# Substitutions in an antibody Fv against a Proteus helix-turn-helix transcriptional regulator

The target was a helix-turn-helix transcriptional regulator from Proteus: MTMINSTIAHKIKQRRKELRLTGIEMGNRLGISQQHYSRIENGNIKITVELLFSIAFILNMTPQSLLPNYNLLDKKIINLSDEKNIIKAKQALSAEFIIPIKEK

The starting Fv, with each chain numbered sequentially, was: VH: QVQLVQSGAEVKKPGASVKVSCKASGYTFTDYFINWMRQAPGQGLEWMGWIDPKGGDTKYADKFQGRVTFTLDTSISTAYMELSRLRSDDTAVYYCARDDTKLLALAYWGQGTLVTVSS VL: DVVMTQSPLSLPVTLGQPASISCRSSQSLFMKYGGTLLHWYLQKPGQSPQLLIYKVSNRASGVPDRFSGSGSGTDFTLKISRVEAEDVGVYYCMQNLHLQLTFGQGTKLEIK

Here is the predicted structure of the unmutated complex.
Amino acid sequence: MTMINSTIAHKIKQRRKELRLTGIEMGNRLGISQQHYSRIENGNIKITVELLFSIAFILNMTPQSLLPNYNLLDKKIINLSDEKNIIKAKQALSAEFIIPIKEK
Amino acid sequence: QVQLVQSGAEVKKPGASVKVSCKASGYTFTDYFINWMRQAPGQGLEWMGWIDPKGGDTKYADKFQGRVTFTLDTSISTAYMELSRLRSDDTAVYYCARDDTKLLALAYWGQGTLVTVSS
Amino acid sequence: DVVMTQSPLSLPVTLGQPASISCRSSQSLFMKYGGTLLHWYLQKPGQSPQLLIYKVSNRASGVPDRFSGSGSGTDFTLKISRVEAEDVGVYYCMQNLHLQLTFGQGTKLEIK
Repeated sequence: MTMINSTIAHKIKQRRKELRLTGIEMGNRLGISQQHYSRIENGNIKITVELLFSIAFILNMTPQSLLPNYNLLDKKIINLSDEKNIIKAKQALSAEFIIPIKEK
Repeated sequence: QVQLVQSGAEVKKPGASVKVSCKASGYTFTDYFINWMRQAPGQGLEWMGWIDPKGGDTKYADKFQGRVTFTLDTSISTAYMELSRLRSDDTAVYYCARDDTKLLALAYWGQGTLVTVSS
Repeated sequence: DVVMTQSPLSLPVTLGQPASISCRSSQSLFMKYGGTLLHWYLQKPGQSPQLLIYKVSNRASGVPDRFSGSGSGTDFTLKISRVEAEDVGVYYCMQNLHLQLTFGQGTKLEIK
């Protein structure tokens, strides 16, 4: 469990509450159980790029806004693979392409 | 079947506090946020904030920050709104309303509680 | 704060005639997931507000099909195709995408 993953999870939880969505509703929209969603939101599961995009779409955010600022990260704390994943996610979101979800 | 039933009208003096209750029935109380609004006589609707019954997290509108407190008694499916240091311009009907996470709208409203602040 | 501006604020209408209410927001209400978060409420005399239209154009349960909503982005319209006596009251638009939640000033519909 990394500091990057915990930061993303915290931002997800904060935004969900701003929209007054429940963990049950988030699970329904993601096609997962409420218990599984709770583990994501509490930072207990690694957040994949695909999951990040899906959650950002549901929460009306860009995936970039869920990521920590790369320039503020302490390189001694993050491992190299996490850093590369952040860069890839930020680059993928520049086109504003959104993963479709089953709403209406 | 979803019902929000609020406490009765109150008359208060300036400087006092008022606590309005909102009793929910017909659904799982902890699954939905409760919002509070008010409406001064002859005026429009004004949002005061929300409470998440799962865990008790709150958000207060900036105008009411520091004067309003939302609380819960989950054992009786009841939300409370307390407004302190009352002024005459706090005279209004106060409403609770439940969010609906599928509609993304305030679908269910209490009947309203008139609070009159007069010297 | 997102400002919601309704017009007209007073709307006298002859029974059986159409009515139209405009609502403009100071910011876009589009949400990529779940649509555009603009809702319409009716407050009949002496009653609590009731949801009429959610997400621009969806009628709430029990709302007659003479009520319709349209619009996008920042400009929205509620229409009543034929006004009936029971439609008297104050109509509010409301947005709940942006914190803090905000309502329009209200449009009072009366039978003339």

All structures and changes in binding described here were computed, and none was checked by experiment.

1. Following light Y33E/L97V, the Fv was predicted to bind more weakly, and the starting design remained the current lead. Light Tyr33, in CDR-L1, had rested against target Arg29, Phe57 and Ile58, while light Leu97, in CDR-L3, only grazed the target. The variant could not be placed reliably, but a charged glutamate probably made a poor replacement for a ring beside two hydrophobic side chains.

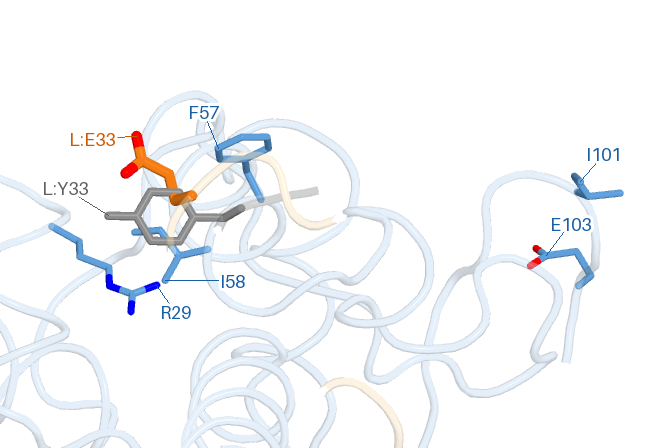
Light Y33E is shown with target Arg29, Phe57 and Ile58, with the old side chain gray, the new one orange and the target residues blue. Dashes in these pictures mark polar contacts in a single prediction; some don't hold up in repeat predictions, and the text doesn't count them.

2. Versus the current lead, the light Y33Q/N58Q variant was predicted to be the weaker binder and was dropped. Light Asn58, in CDR-L2, had made no lasting contact, so suspicion again fell on the loss of light Tyr33. Although the new geometry was uncertain, glutamine is neutral, which suggested that the missing ring mattered beyond any effect of charge.

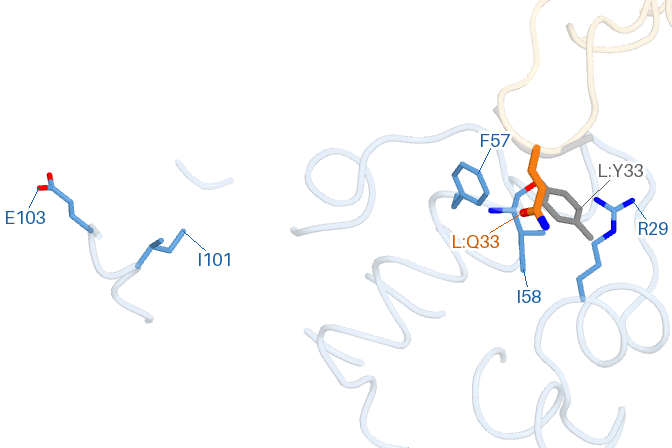
Light Y33Q is shown with target Arg29, Phe57 and Ile58.

3. With heavy F33I/light L97Y, interaction with the target was predicted to be disfavoured, and neither substitution was kept. Heavy Phe33, in CDR-H1, had lain against target Lys17 and Arg20. A flat ring may support these long side chains better than branched isoleucine, but no dependable structure emerged, and the larger residue at light 97 could also have contributed.

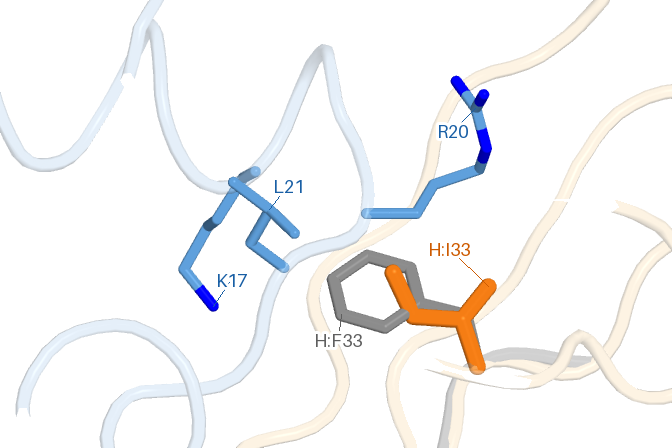
Heavy F33I is overlaid on the earlier design's pose, with target Lys17, Arg20 and Leu21.

4. Following heavy D99E/light F30Y, predicted binding was weaker, and the current lead stood. Heavy Asp99, in CDR-H3, had formed a salt bridge with target Arg20, whereas light Phe30, in CDR-L1, only brushed target Asn60. Glutamate keeps the charge but adds a methylene group, so the bridge may have depended on side-chain length. The variant's placement was too uncertain to confirm this.

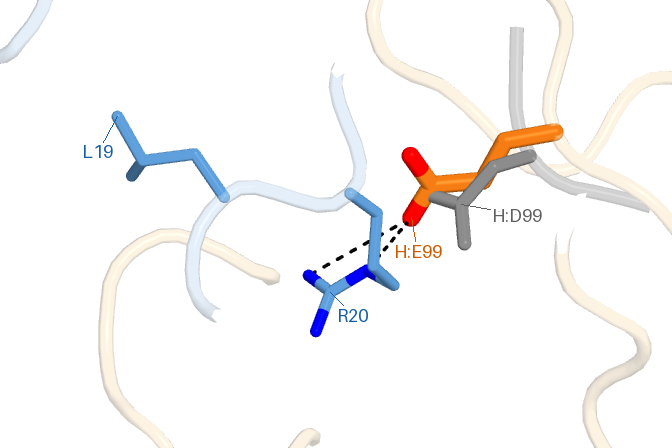
Heavy D99E is shown with target Leu19 and Arg20.

5. Versus the current lead, heavy L104I/light N96T was predicted to be the stronger binder and took its place. In CDR-H3, heavy Leu104 had scarcely reached target Leu21 and Arg29; isoleucine settled against Leu21, while heavy Thr101 lost its contact there. In CDR-L3, light Thr96 preserved the backbone hydrogen bond that asparagine had made to target Arg20. Either β-branched residue might have improved the fit of its loop.

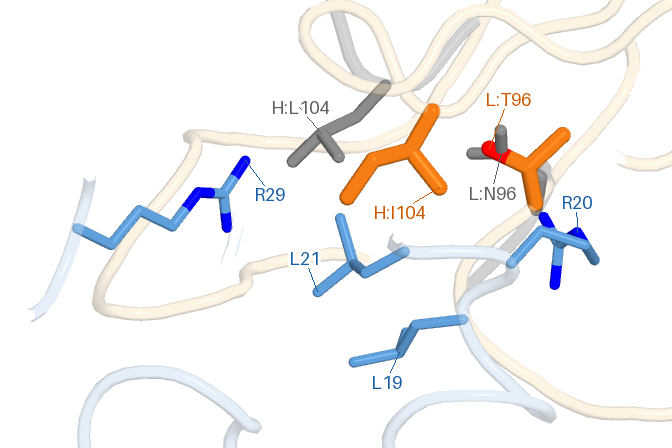
Heavy L104I/light N96T is shown with target Leu19, Arg20, Leu21 and Arg29.

6. With heavy D52H/D99R, the computed interaction was strongly disfavoured, and the variant was discarded. Heavy Asp52, in CDR-H2, had formed a salt bridge with target Lys17, as heavy Asp99 had with target Arg20. No trustworthy complex was obtained, but removing both acids and adding a positive charge probably turned attraction toward repulsion.

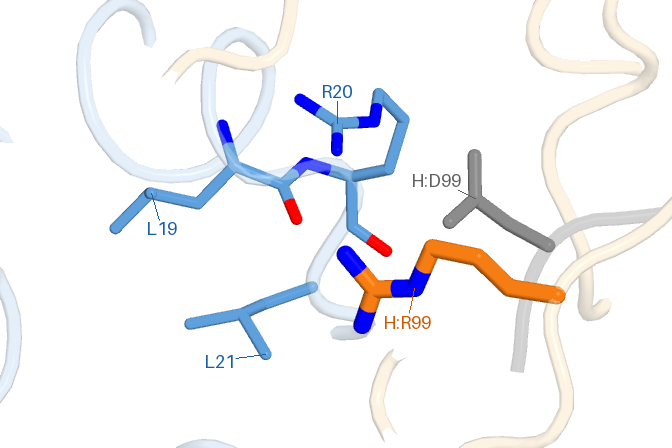
Heavy D99R is overlaid on the earlier design's pose, with target Leu19, Arg20 and Leu21.

7. Following heavy D57Q/light L99H, the Fv was predicted to bind far more weakly, leaving the current lead unchanged. Heavy Asp57, in CDR-H2, had also paired with target Lys17, and light Leu99, in CDR-L3, had leaned on target Glu18. Neutral glutamine cannot form a salt bridge, and histidine is more polar than leucine. Without a reliable structure, either remained a plausible cause.

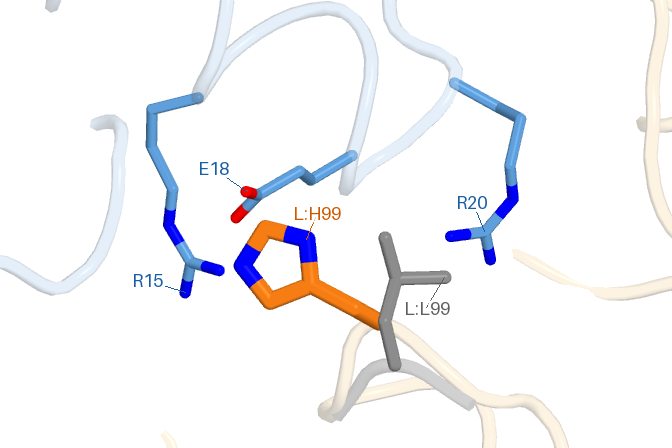
Light L99H is overlaid on the earlier design's pose, with target Arg15, Glu18 and Arg20.

8. Versus the current lead, heavy F33N/light Y33L was by far the weaker predicted binder and was set aside. It removed both the ring beside target Lys17 and Arg20 and the ring beside target Arg29, Phe57 and Ile58. The new contacts were unresolved, but small, polar asparagine and aliphatic leucine together probably offered too little packing surface.

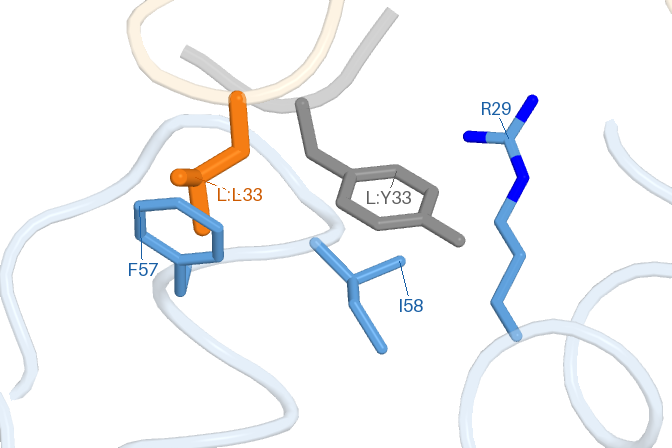
Light Y33L is overlaid on the earlier design's pose, with target Arg29, Phe57 and Ile58.

9. With light K32A/Y33W, predicted binding was essentially unaffected, so the current lead was retained. In CDR-L1, light Ala32 kept lysine's contact with target Phe57 but lost its backbone hydrogen bond to target Asn60. Light Trp33 still met target Arg29 and Ile58, exchanged Phe57 for Leu21, and hydrogen-bonded to the Ile58 backbone. Another aromatic residue thus seemed acceptable, although gains and losses may have cancelled.

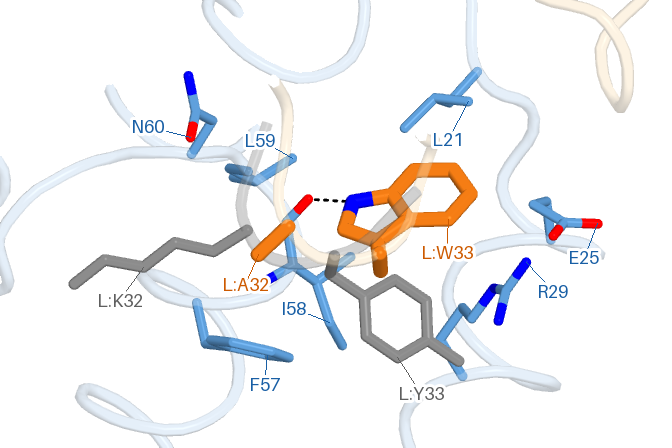
Light K32A/Y33W is shown with target Leu21, Arg29, Phe57, Ile58 and Asn60.

10. Following heavy D57E/light M31V, predicted binding was much weaker, and the pair was rejected. Light Met31, in CDR-L1, had nestled against target Leu19, Leu59 and Asn60, while heavy Asp57 bridged to target Lys17. Valine may have been too short for the first site, or glutamate too long for the second; the variant could not be positioned well enough to tell.

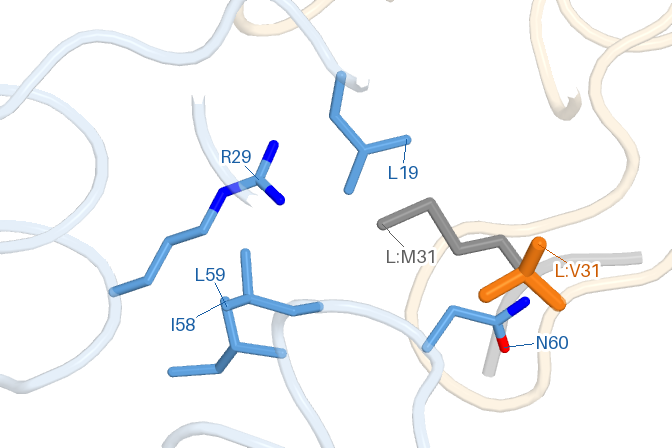
Light M31V is overlaid on the earlier design's pose, with target Leu19, Leu59 and Asn60.

11. Versus the current lead, heavy I104A/light K32R was computed to be the stronger binder and was carried forward. Light Arg32 kept lysine's contact with target Phe57 and backbone hydrogen bond to target Asn60, and added a hydrogen bond to the backbone of target Met61. Arginine's longer reach may have helped. Heavy Ala104 gave up isoleucine's contact with target Leu21, but heavy Thr101 regained its own, perhaps compensating.

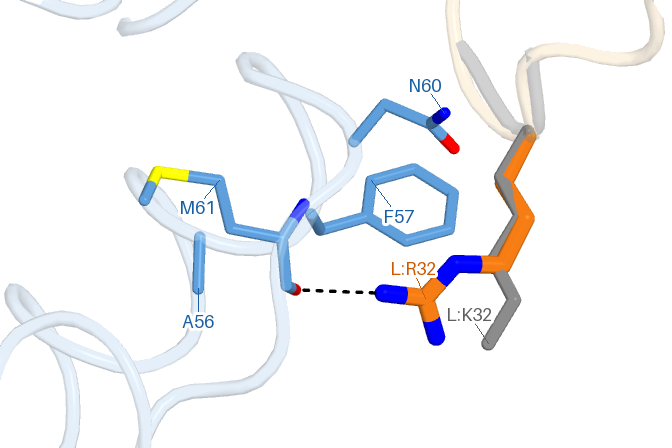
Light K32R is shown with target Ala56, Phe57, Asn60 and Met61.

12. With heavy F33S/light R32S, interaction was predicted to be heavily disfavoured, and neither serine was adopted. Heavy Phe33 had supported target Lys17 and Arg20, and light Arg32 had engaged target Phe57, Asn60 and Met61. The new arrangement was uncertain. Because a small residue at light 32 had been tolerated in variant 9, the lost ring seemed the likelier cause.

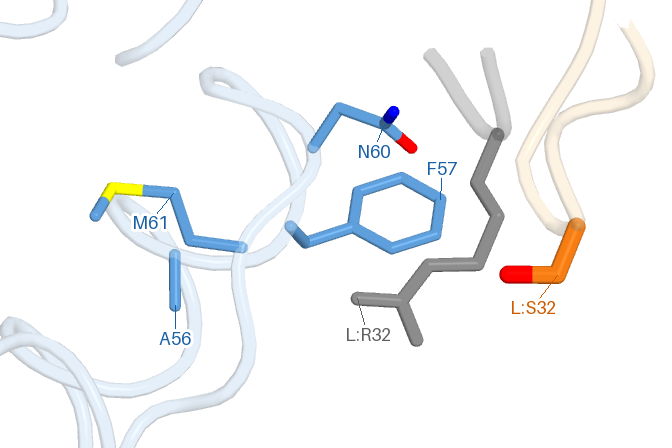
Light R32S is overlaid on the earlier design's pose, with target Phe57, Asn60 and Met61.

13. Following heavy F33H/D99R, the Fv was expected to bind far more weakly, and the current lead was kept. Both original residues had held target Arg20, one through packing and the other through a salt bridge as well. A smaller, polar ring and a like charge probably suited that arginine poorly, though no reliable model showed how.

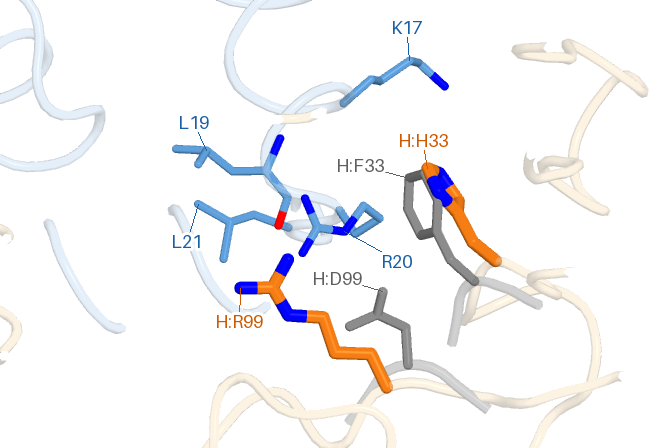
Heavy F33H/D99R is overlaid on the earlier design's pose, with target Lys17, Leu19, Arg20 and Leu21.

14. Versus the current lead, heavy D31Q/light Q100P was predicted to be the stronger binder and replaced it. In CDR-H1, heavy Asp31 had only skimmed target Thr22 and Ile24, whereas the longer, uncharged glutamine packed against Ile24. Light position 100, in CDR-L3, made no consistent contact before or after. The gain could have come from the new packing, from proline stiffening its loop, or from both.

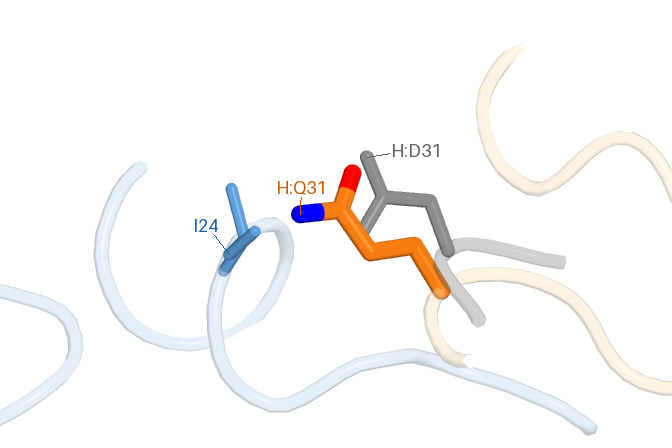
Heavy D31Q is shown with target Ile24.

15. With heavy F33Q/light T96Y, the modelled interaction was sharply disfavoured, and the variant was dropped. Heavy Phe33 had packed against target Lys17 and Arg20, and light Thr96 had made a backbone hydrogen bond to that arginine. The new contacts could not be established, but losing the phenyl ring was again a likely cost, and bulky tyrosine may have crowded the site.

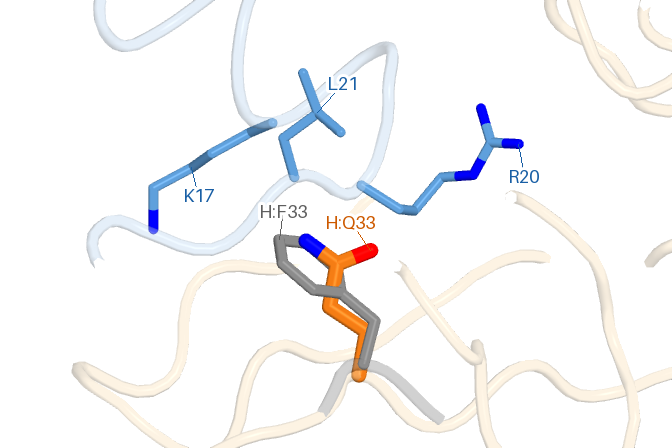
Heavy F33Q is overlaid on the earlier design's pose, with target Lys17, Arg20 and Leu21.

16. Following light R32Y/L97Y, predicted binding was weaker, and the current lead stood. Light Tyr32 preserved arginine's contacts with target Phe57 and Asn60. Where light Leu97 had made only glancing contact, tyrosine formed a backbone hydrogen bond to target Arg15 and a hydrogen bond to target Asn60, which also bonded to the light Phe30 backbone. These added contacts did not explain the decline.

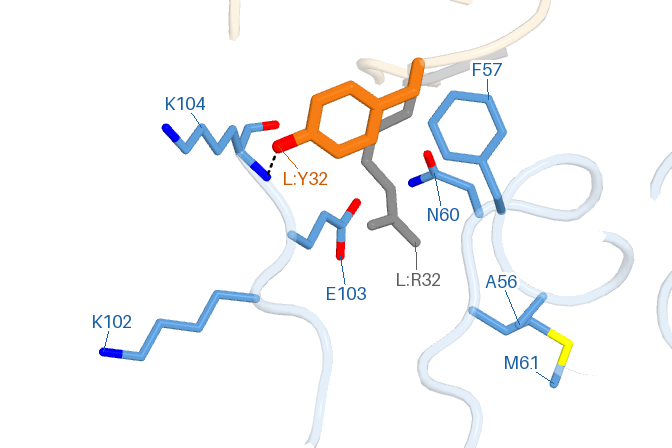
Light R32Y is shown with target Ala56, Phe57, Asn60 and Met61.

The best design overall was variant 14, which differed from the start by heavy D31Q/L104A and light K32R/N96T/Q100P: VH: QVQLVQSGAEVKKPGASVKVSCKASGYTFTQYFINWMRQAPGQGLEWMGWIDPKGGDTKYADKFQGRVTFTLDTSISTAYMELSRLRSDDTAVYYCARDDTKLAALAYWGQGTLVTVSS VL: DVVMTQSPLSLPVTLGQPASISCRSSQSLFMRYGGTLLHWYLQKPGQSPQLLIYKVSNRASGVPDRFSGSGSGTDFTLKISRVEAEDVGVYYCMQTLHLPLTFGQGTKLEIK

It was predicted to bind far more strongly than the starting Fv, and its interface was modelled with moderate confidence.

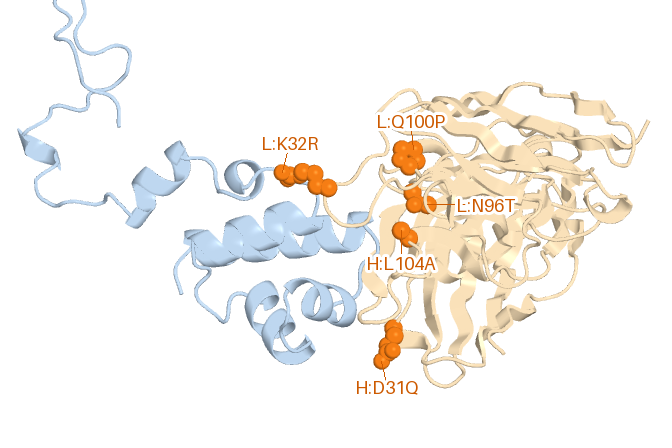
The final complex is shown with the target pale blue, the binder pale orange and the side chains that differ from the start as orange spheres.

The predictions favoured a binder that surrounded target Lys17 and Arg20 with acids and aromatic rings. Heavy Asp52 and Asp57 paired with the lysine, heavy Asp99 paired with the arginine, and heavy Phe33 and Trp50 packed against both. Light Thr96 and Leu101 also held the arginine, while light Leu99 covered target Glu18.

Nearby, the predictions favoured an aromatic residue at light 33 against target Arg29 and Ile58, and flexible methionine at light 31 against target Leu19 and Asn60. Light Arg32 beside target Phe57 and heavy Gln31 beside target Ile24 each accompanied a predicted gain, although the bond to target Met61 did not persist in the final model. Heavy 104 could be small, with heavy Thr101 covering target Leu21.

The changes to avoid, on these predictions, were replacing heavy Phe33, removing the ring at light 33, and neutralising, reversing or even lengthening the salt-bridging aspartates. Because every substitution was tested with a partner, these preferences remained inferences, firmest where several variants agreed.